Interviewer: What is the target, and what does the binder start from?

Designer: The target is a bacterial protein containing DUF497, a domain named for its unknown function; it comes from the candidate phyla, and the chain shown may be one domain of it. The binder is a nanobody, with residues numbered straight along the chain. Every verdict here is a prediction resting on a score computed from a modelled interface; the structures are modelled too, and nothing is measured.

Interviewer: Here are the two sequences.
Target: MDDLFKNVDGFEWDKWNKEKSWLKHNIIYKESEEVFDDDYSSIFEDVKHSQVEKRYQILGASKVNNKLSITFTIRKTKIRIISARLMNKKERIKYENEKQKNITNS
Starting nanobody: QVQLVESGGGSVQAGGSLRLSCAASGVTLSTARIGWFRQAPGKQREFVAAIKRILSRIYYADSVKGRFTITRDNAKNTMYLQMDSLKPEDTAVYYCNAVEITVNVPGKFYWGQGTQVTVSS

Backbone model:
Amino acid sequence: MDDLFKNVDGFEWDKWNKEKSWLKHNIIYKESEEVFDDDYSSIFEDVKHSQVEKRYQILGASKVNNKLSITFTIRKTKIRIISARLMNKKERIKYENEKQKNITNS
Amino acid sequence: QVQLVESGGGSVQAGGSLRLSCAASGVTLSTARIGWFRQAPGKQREFVAAIKRILSRIYYADSVKGRFTITRDNAKNTMYLQMDSLKPEDTAVYYCNAVEITVNVPGKFYWGQGTQVTVSS
Repeated sequence: MDDLFKNVDGFEWDKWNKEKSWLKHNIIYKESEEVFDDDYSSIFEDVKHSQVEKRYQILGASKVNNKLSITFTIRKTKIRIISARLMNKKERIKYENEKQKNITNS
Repeated sequence: QVQLVESGGGSVQAGGSLRLSCAASGVTLSTARIGWFRQAPGKQREFVAAIKRILSRIYYADSVKGRFTITRDNAKNTMYLQMDSLKPEDTAVYYCNAVEITVNVPGKFYWGQGTQVTVSS
């Protein structure tokens, strides 16, 4: 399976997406980018919304341990974050269970 | 089958240098989060340094920042930890680690066997 992030060199936000996430959920765009460095994150294809362009969901934590669900796509060399929200209860439980299986001491 | 094999450990006087290597097979280090952890006697394993998967961001524990350098040689599928200005507090077993995250598959963590580093006064 090819590496999804092989040619990625950064993130892409438009102004309205950043403000929408911040206003709705108090999530700053930097926290959303931090999720992509979470070793315990999980990535899923969003099959329902991938008909024209592949969409993905990443479940992970920011550096301040906010548990986020982020919808994104990759365009050329950029990760384009489409939306970010807090994980729901089911997602948080799933995330914590997988984390416990793979704990590192960092 | 994935294997991570550390080498380059040994004994050195305080102020000295060592270079650790981690040779990987069964996983491609350029597409994984790779890192070094250490465990001193009687302590929990602690983070030392990592090259993250996306943007190849490099992170160091505060205790080693400025003294240790993590690098990767993609052609040899090998990760390195250059350790300079070593202190007795750096004495530990050093482990390399790789994290493989793929779409629709839970993440997989791989560990090496460890290599001993001893720093004497």

Interviewer: What does the site look like?

Designer: It mixes acid and grease. Target residues Asp37, Asp38 and Asp39 form an acidic stretch, with Asp3 and Asp9 on nearby loops. Between them lie hydrophobic patches: Phe5, Val8, Phe11, Phe36 and Ile79 on one side, Ile43, Phe44 and Tyr56 on the other. In the starting model, the binder's CDR2 brings Lys52, Arg53 and Arg57 to the acids and Ile54 and Leu55 to the first patch. CDR3 lays Ile101 and Val103 on the second, and Arg33 in CDR1 pairs with Asp39.

Interviewer: The first trial is Leu55Glu, in CDR2. How does it compare with the starting design, our first reference?

Designer: The modelled interface deteriorates, so the starting design stays the reference. Leu55 rests on the target's Val8 and Asp9, while Glu55 touches Gly10 instead. A likely reason is charge: an acid replaces a greasy side chain beside Asp9. Lys52 also loses its salt bridge with Asp39 in this model.

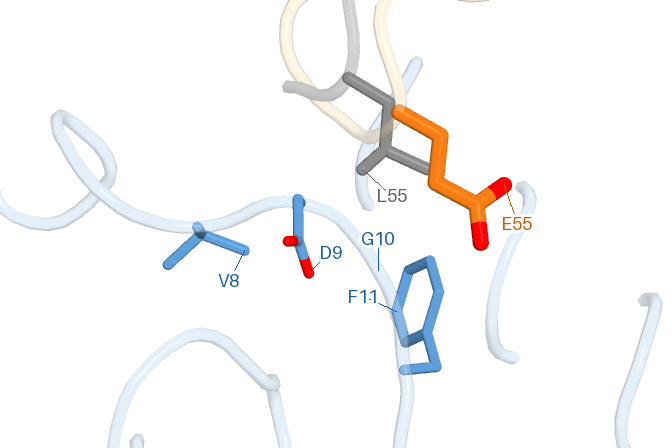
Leu55Glu with target residues Val8, Asp9, Gly10 and Phe11; the old side chain is gray, the new one orange and the target blue. Throughout, dashed lines are the polar contacts of just the one model drawn; only those that persist from model to model count as bonds in the text.

Interviewer: Next, Val103Gly in CDR3, against that same reference. What happens?

Designer: Predicted affinity decreases sharply, and the reference is unchanged. Val103 nestles among the target's Phe44, Glu45 and Tyr56. Glycine has no side chain to put there, and the model cannot place it with confidence. The loss of hydrophobic contact probably accounts for much of the drop.

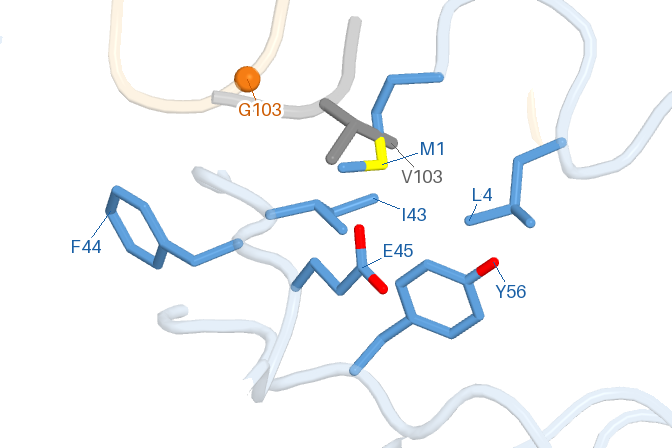
Val103Gly beside target residues Leu4, Ile43, Phe44, Glu45 and Tyr56.

Interviewer: Then Ile54Thr, back in CDR2. Does the hydroxyl matter?

Designer: The score barely separates the two, so Ile54 is kept. It touches the target's Phe5, Phe36 and Ile79. Thr54 gives up Ile79 but keeps both phenylalanines, and its side chain hydrogen-bonds to the backbone of Phe36. That new bond may offset the lost hydrophobic contact.

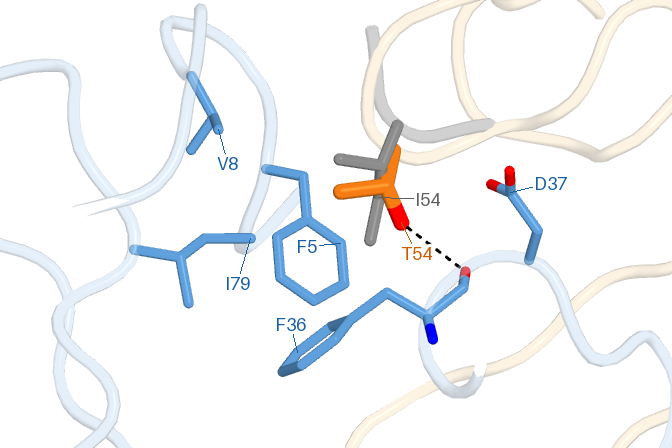
Ile54Thr with target residues Phe5, Phe36, Asp37 and Ile79.

Interviewer: Phe109Asn swaps an aromatic for a small amide near the end of CDR3. Better or worse?

Designer: Inferior by the score; the starting design remains the reference. Phe109 lies across the target's Asp39, Tyr40 and Asn102. Asn109 only grazes Asn102 and Asn105, and Lys52 no longer rests against Asp37. The smaller, polar side chain presumably covers too little of this surface.

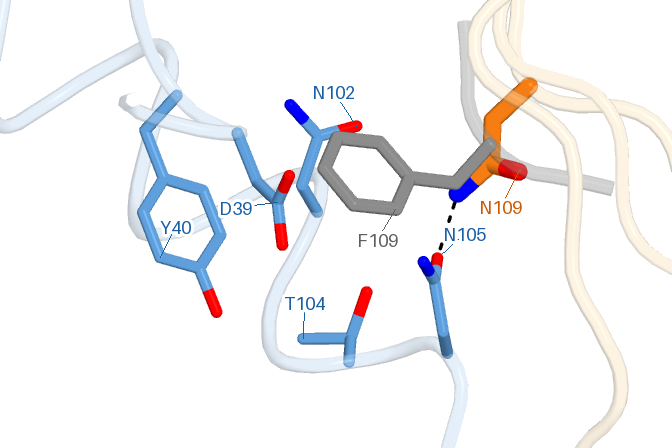
Phe109Asn near target residues Asp39, Tyr40, Asn102 and Asn105.

Interviewer: Position 54 again, now with Ile54Val. What does trimming one carbon do?

Designer: The modelled interface improves, and the design with Val54 becomes the reference. Like Thr54, Val54 keeps the target's Phe5 and Phe36 and lets go of Ile79. Perhaps a slightly smaller hydrophobic side chain suits the space better, though the contact list alone, which only gets shorter, doesn't show why.

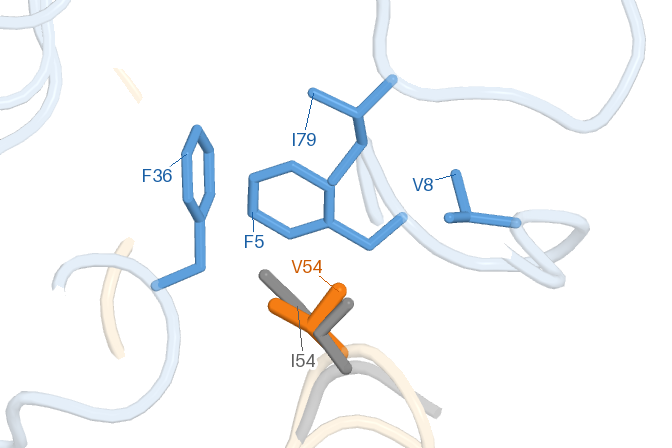
Ile54Val with target residues Phe5, Val8, Phe36 and Ile79.

Interviewer: With Val54 in place, Val99His is tried in CDR3. How does histidine fare?

Designer: Predicted affinity decreases, so Val99 stays. It makes only slight contact with the target's Asp39, whereas the histidine side chain hydrogen-bonds to that residue's backbone. Nearby, Ile101 loses its contact with Ile43 while Val103 gains one. The larger, polar ring may disturb its hydrophobic neighbours enough to outweigh the new bond.

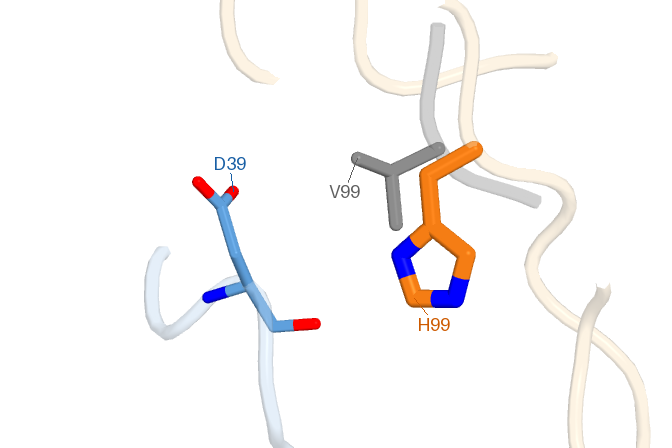
Val99His beside target residue Asp39.

Interviewer: Val105Glu puts a charge further along CDR3. Does the target notice?

Designer: Hardly: the score is about level, and the reference stands. Neither Val105 nor Glu105 has a lasting contact with the target, which fits the flat result. This position seems to have little direct say in binding.

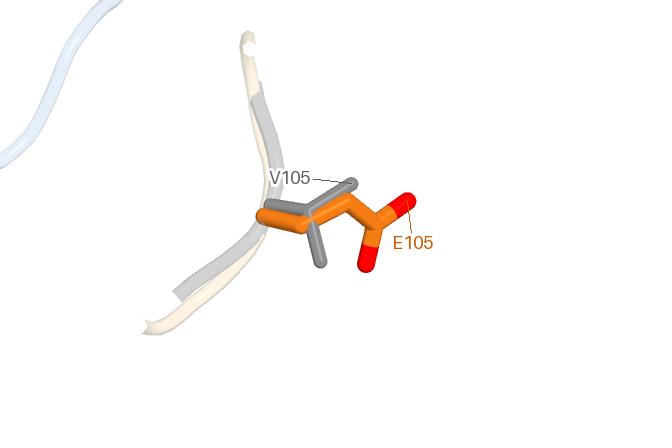
Val105Glu, with no target residue close enough to be drawn.

Interviewer: And Thr31Ser, in CDR1?

Designer: No real change by the score, and Thr31 is retained. It sits against the target's Asp3. Ser31 does the same and adds a side-chain hydrogen bond to that aspartate. Both are small and carry a hydroxyl, so a near tie is unsurprising; the extra bond earns no visible gain.

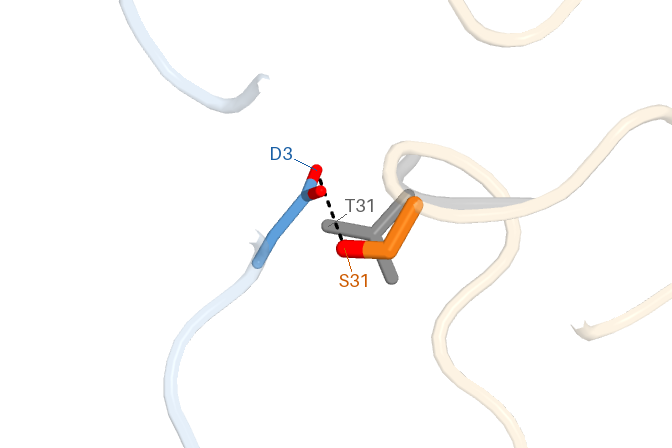
Thr31Ser next to target residue Asp3.

Interviewer: Position 54 returns with Val54Gln. Can a longer, polar side chain work there?

Designer: Much inferior by the score; Val54 remains. Gln54 still touches the target's Phe5 and Phe36, so its own contacts look intact, though neighbouring Leu55 loses Phe11. A plausible reason is polarity combined with length: the amide is set against two aromatic rings. Threonine is polar too, but it is compact and has a hydrogen bond to show for it.

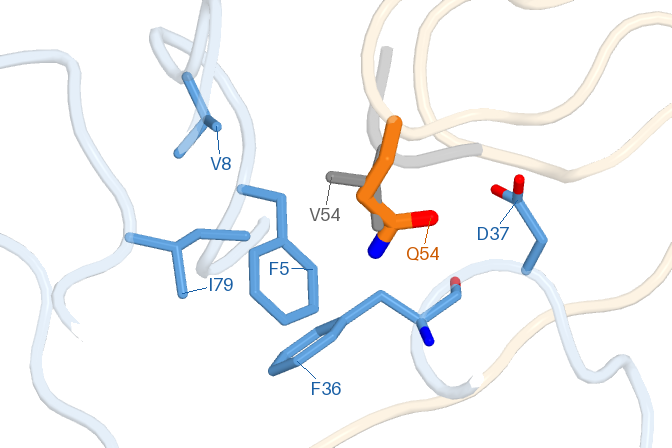
Val54Gln with target residues Phe5, Phe36, Asp37 and Ile79.

Interviewer: Arg33Phe removes a positive charge facing an acidic stretch. What does that cost?

Designer: Almost nothing: the score is about the same, and Arg33 stays in the reference. Arginine pairs with the target's Asp39 in a salt bridge. Phe33 loses that but spreads over Phe36, Asp37, Asp38 and Asp39. The wider contact may make up for the missing charge, which suggests that arginine isn't essential here.

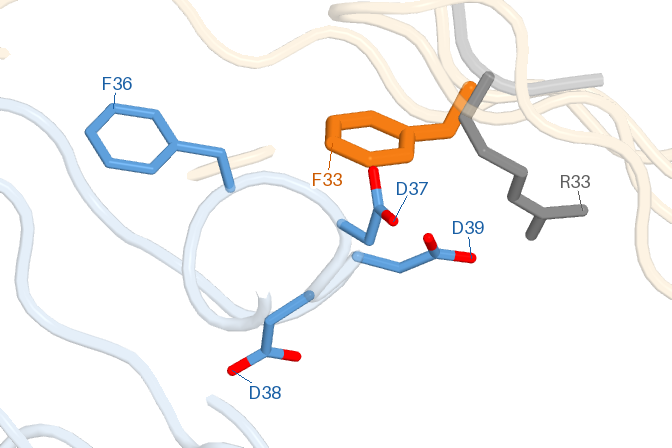
Arg33Phe with target residues Phe36, Asp37, Asp38 and Asp39.

Interviewer: Now Leu55Tyr. In the current reference, what is Leu55 doing, and does tyrosine replace it?

Designer: It doesn't; the modelled interface deteriorates badly, and Leu55 is kept. The leucine now reaches the target's Val8, Asp9, Gly10 and Phe11. Tyr55 holds on to Asp9 and Gly10 only. The bulkier ring with its hydroxyl probably fits this patch poorly, costing the two hydrophobic partners.

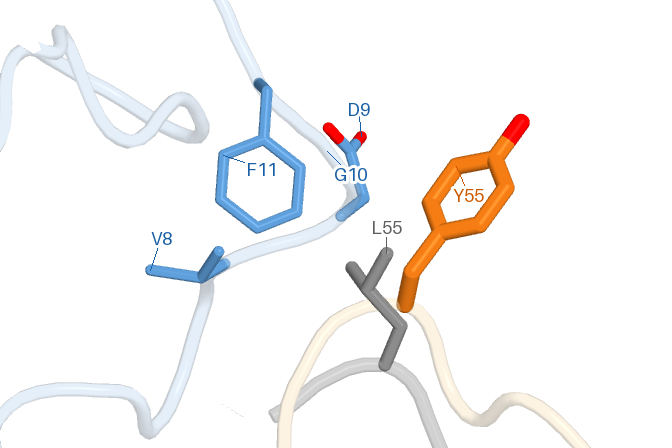
Leu55Tyr beside target residues Val8, Asp9, Gly10 and Phe11.

Interviewer: Would Leu55Phe, a ring without the hydroxyl, behave differently?

Designer: It is still inferior by the score, though the drop is less severe than with tyrosine, and leucine stays. Phe55 keeps all four of leucine's partners and adds Ile79, so the contacts don't explain the loss. Size is a possible cause, since both aromatic rings do worse than leucine here.

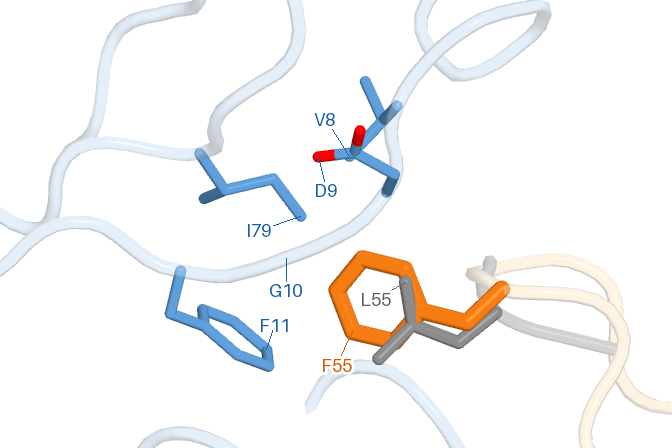
Leu55Phe with target residues Val8, Asp9, Gly10, Phe11 and Ile79.

Interviewer: Arg57Ser, at the far end of CDR2, takes away another positive charge. Is it as forgiving as position 33?

Designer: No, predicted affinity decreases, and Arg57 stays. It forms a salt bridge with the target's Asp37, while Ser57 is too short to keep any lasting contact. Losing that charge pairing is the likeliest reason. Leu55 also loses its touch on Phe11.

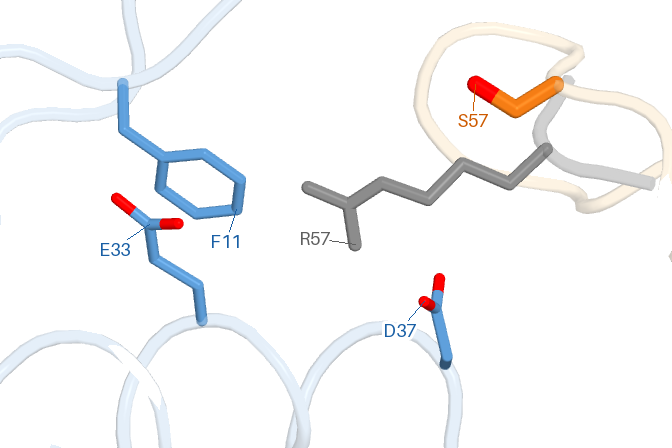
Arg57Ser near target residues Phe11, Glu33 and Asp37.

Interviewer: Asn104Tyr brings a large aromatic into CDR3. Does the extra surface help?

Designer: The modelled interface comes out worse, so Asn104 is retained. Its backbone bonds to the backbone of the target's Ile43, and its side chain to the backbone of Glu45. Tyr104 keeps both bonds and adds contact with Phe44 and Glu45. Nothing in that list accounts for the decline; more contact simply doesn't bring a better score.

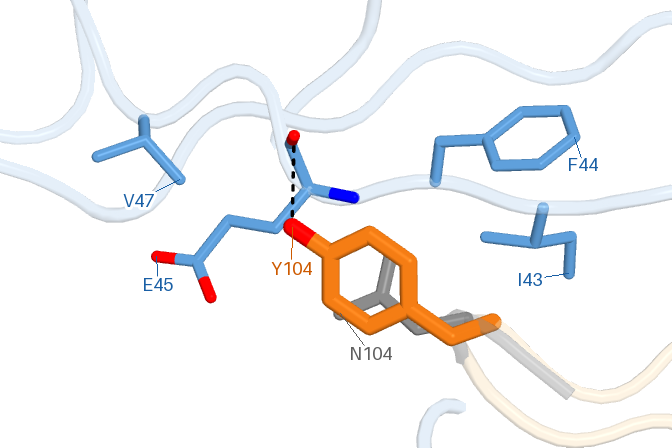
Asn104Tyr with target residues Ile43, Phe44, Glu45 and Val47.

Interviewer: Back to CDR1 for Arg33Asn: small, polar and uncharged. How does it do?

Designer: It is superior by the score, so the reference now carries Asn33 alongside Val54. The arginine's salt bridge with the target's Asp39 gives way to a side-chain hydrogen bond to the same residue. Arg57 also gains a hydrogen bond to the backbone of Glu33. Asp39 still has Lys52 as a charged partner, so a compact polar group may be all that position 33 needs.

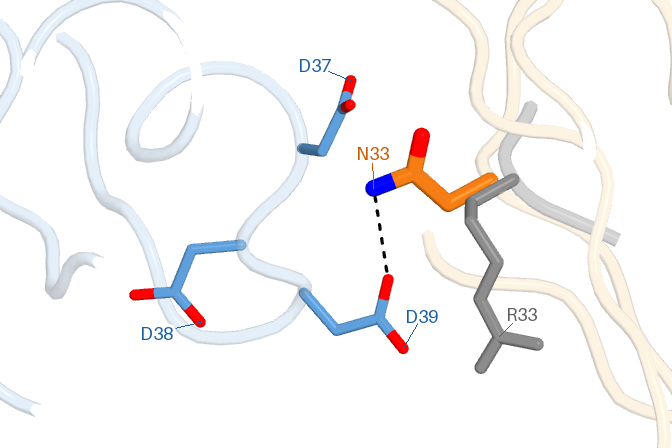
Arg33Asn beside target residues Asp37, Asp38 and Asp39.

Interviewer: On that updated reference, Thr102Ser trims a methyl group in CDR3. Any effect?

Designer: None worth the name; the two score alike, and Thr102 stays. Both side chains merely brush the target's Met1 and Ile43. With such a small change at such a light contact, a tie is what one would expect.

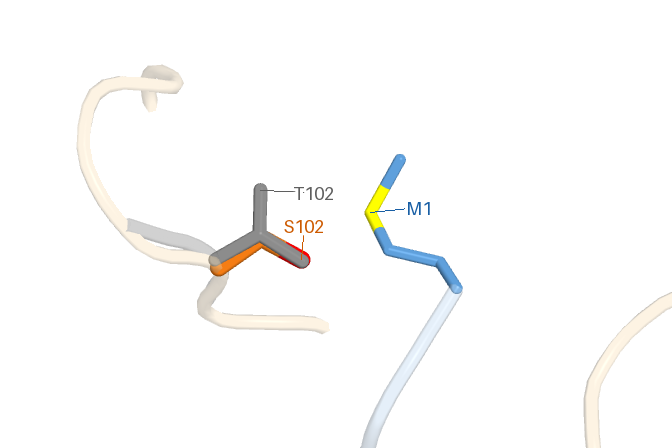
Thr102Ser near target residue Met1.

Interviewer: And Lys52Arg, one positive charge for another in CDR2?

Designer: Predicted affinity decreases, and Lys52 is kept. Arg52 repeats lysine's own contacts: a hydrogen bond to the backbone of the target's Asp37, contact with that residue, and a salt bridge with Asp39. The differences are next door, where Arg57 loses its bond to the backbone of Glu33 and Tyr59 no longer rests on Asp37. The bulkier arginine may unsettle those neighbours.

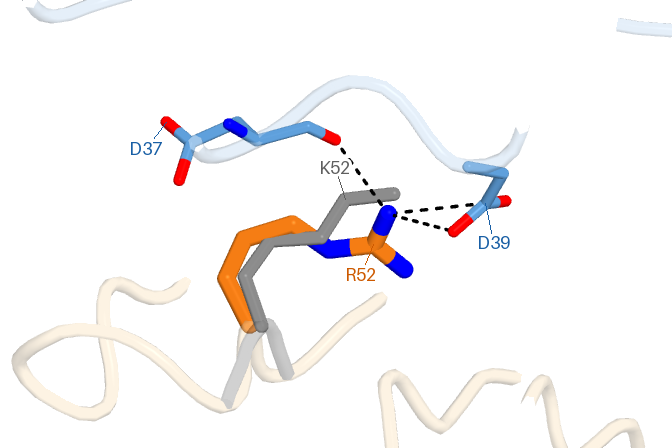
Lys52Arg with target residues Asp37 and Asp39.

Interviewer: So which design stands as the best overall?

Designer: The one with Arg33Asn and Ile54Val together. By the score it is far superior to the starting nanobody, and its interface is modelled with confidence.
Best design: QVQLVESGGGSVQAGGSLRLSCAASGVTLSTANIGWFRQAPGKQREFVAAIKRVLSRIYYADSVKGRFTITRDNAKNTMYLQMDSLKPEDTAVYYCNAVEITVNVPGKFYWGQGTQVTVSS

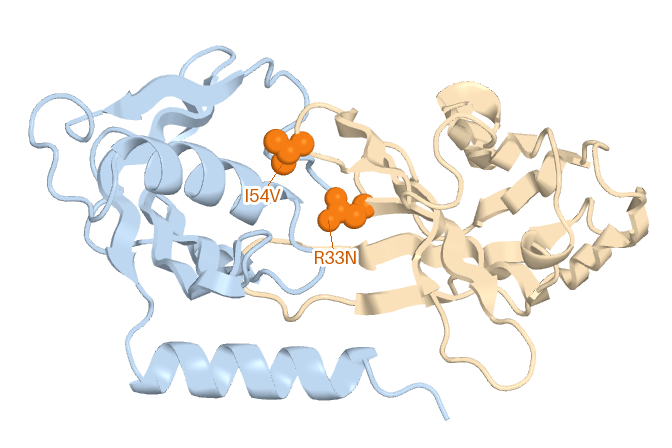
The whole complex, target in pale blue and nanobody in pale orange, with the side chains that differ from the start as orange spheres.

Interviewer: What does this target want from a binder?

Designer: The predictions favor a compact hydrophobic side chain at position 54, against the target's Phe5 and Phe36. Valine does best, isoleucine and threonine are close to each other, and glutamine is to be avoided. Position 55 wants leucine: an acid or a larger aromatic ring lowers the score. In CDR3, Val103 and Phe109 carry hydrophobic contact that glycine and asparagine, respectively, fail to replace.

Interviewer: And the acidic stretch?

Designer: It favors positive charge in chosen places, not everywhere. Arg57 facing Asp37 is worth keeping over serine, and Lys52 over even arginine. Position 33 does better with a small polar asparagine than with arginine or phenylalanine. Val99 and Asn104 are also best left alone against the replacements tried, although for Asn104 the reason is unclear. Positions 31, 102 and 105 tolerate the single changes tested. The broader caution is that added contacts don't guarantee a better prediction: Leu55Phe and Asn104Tyr both gain some and score worse.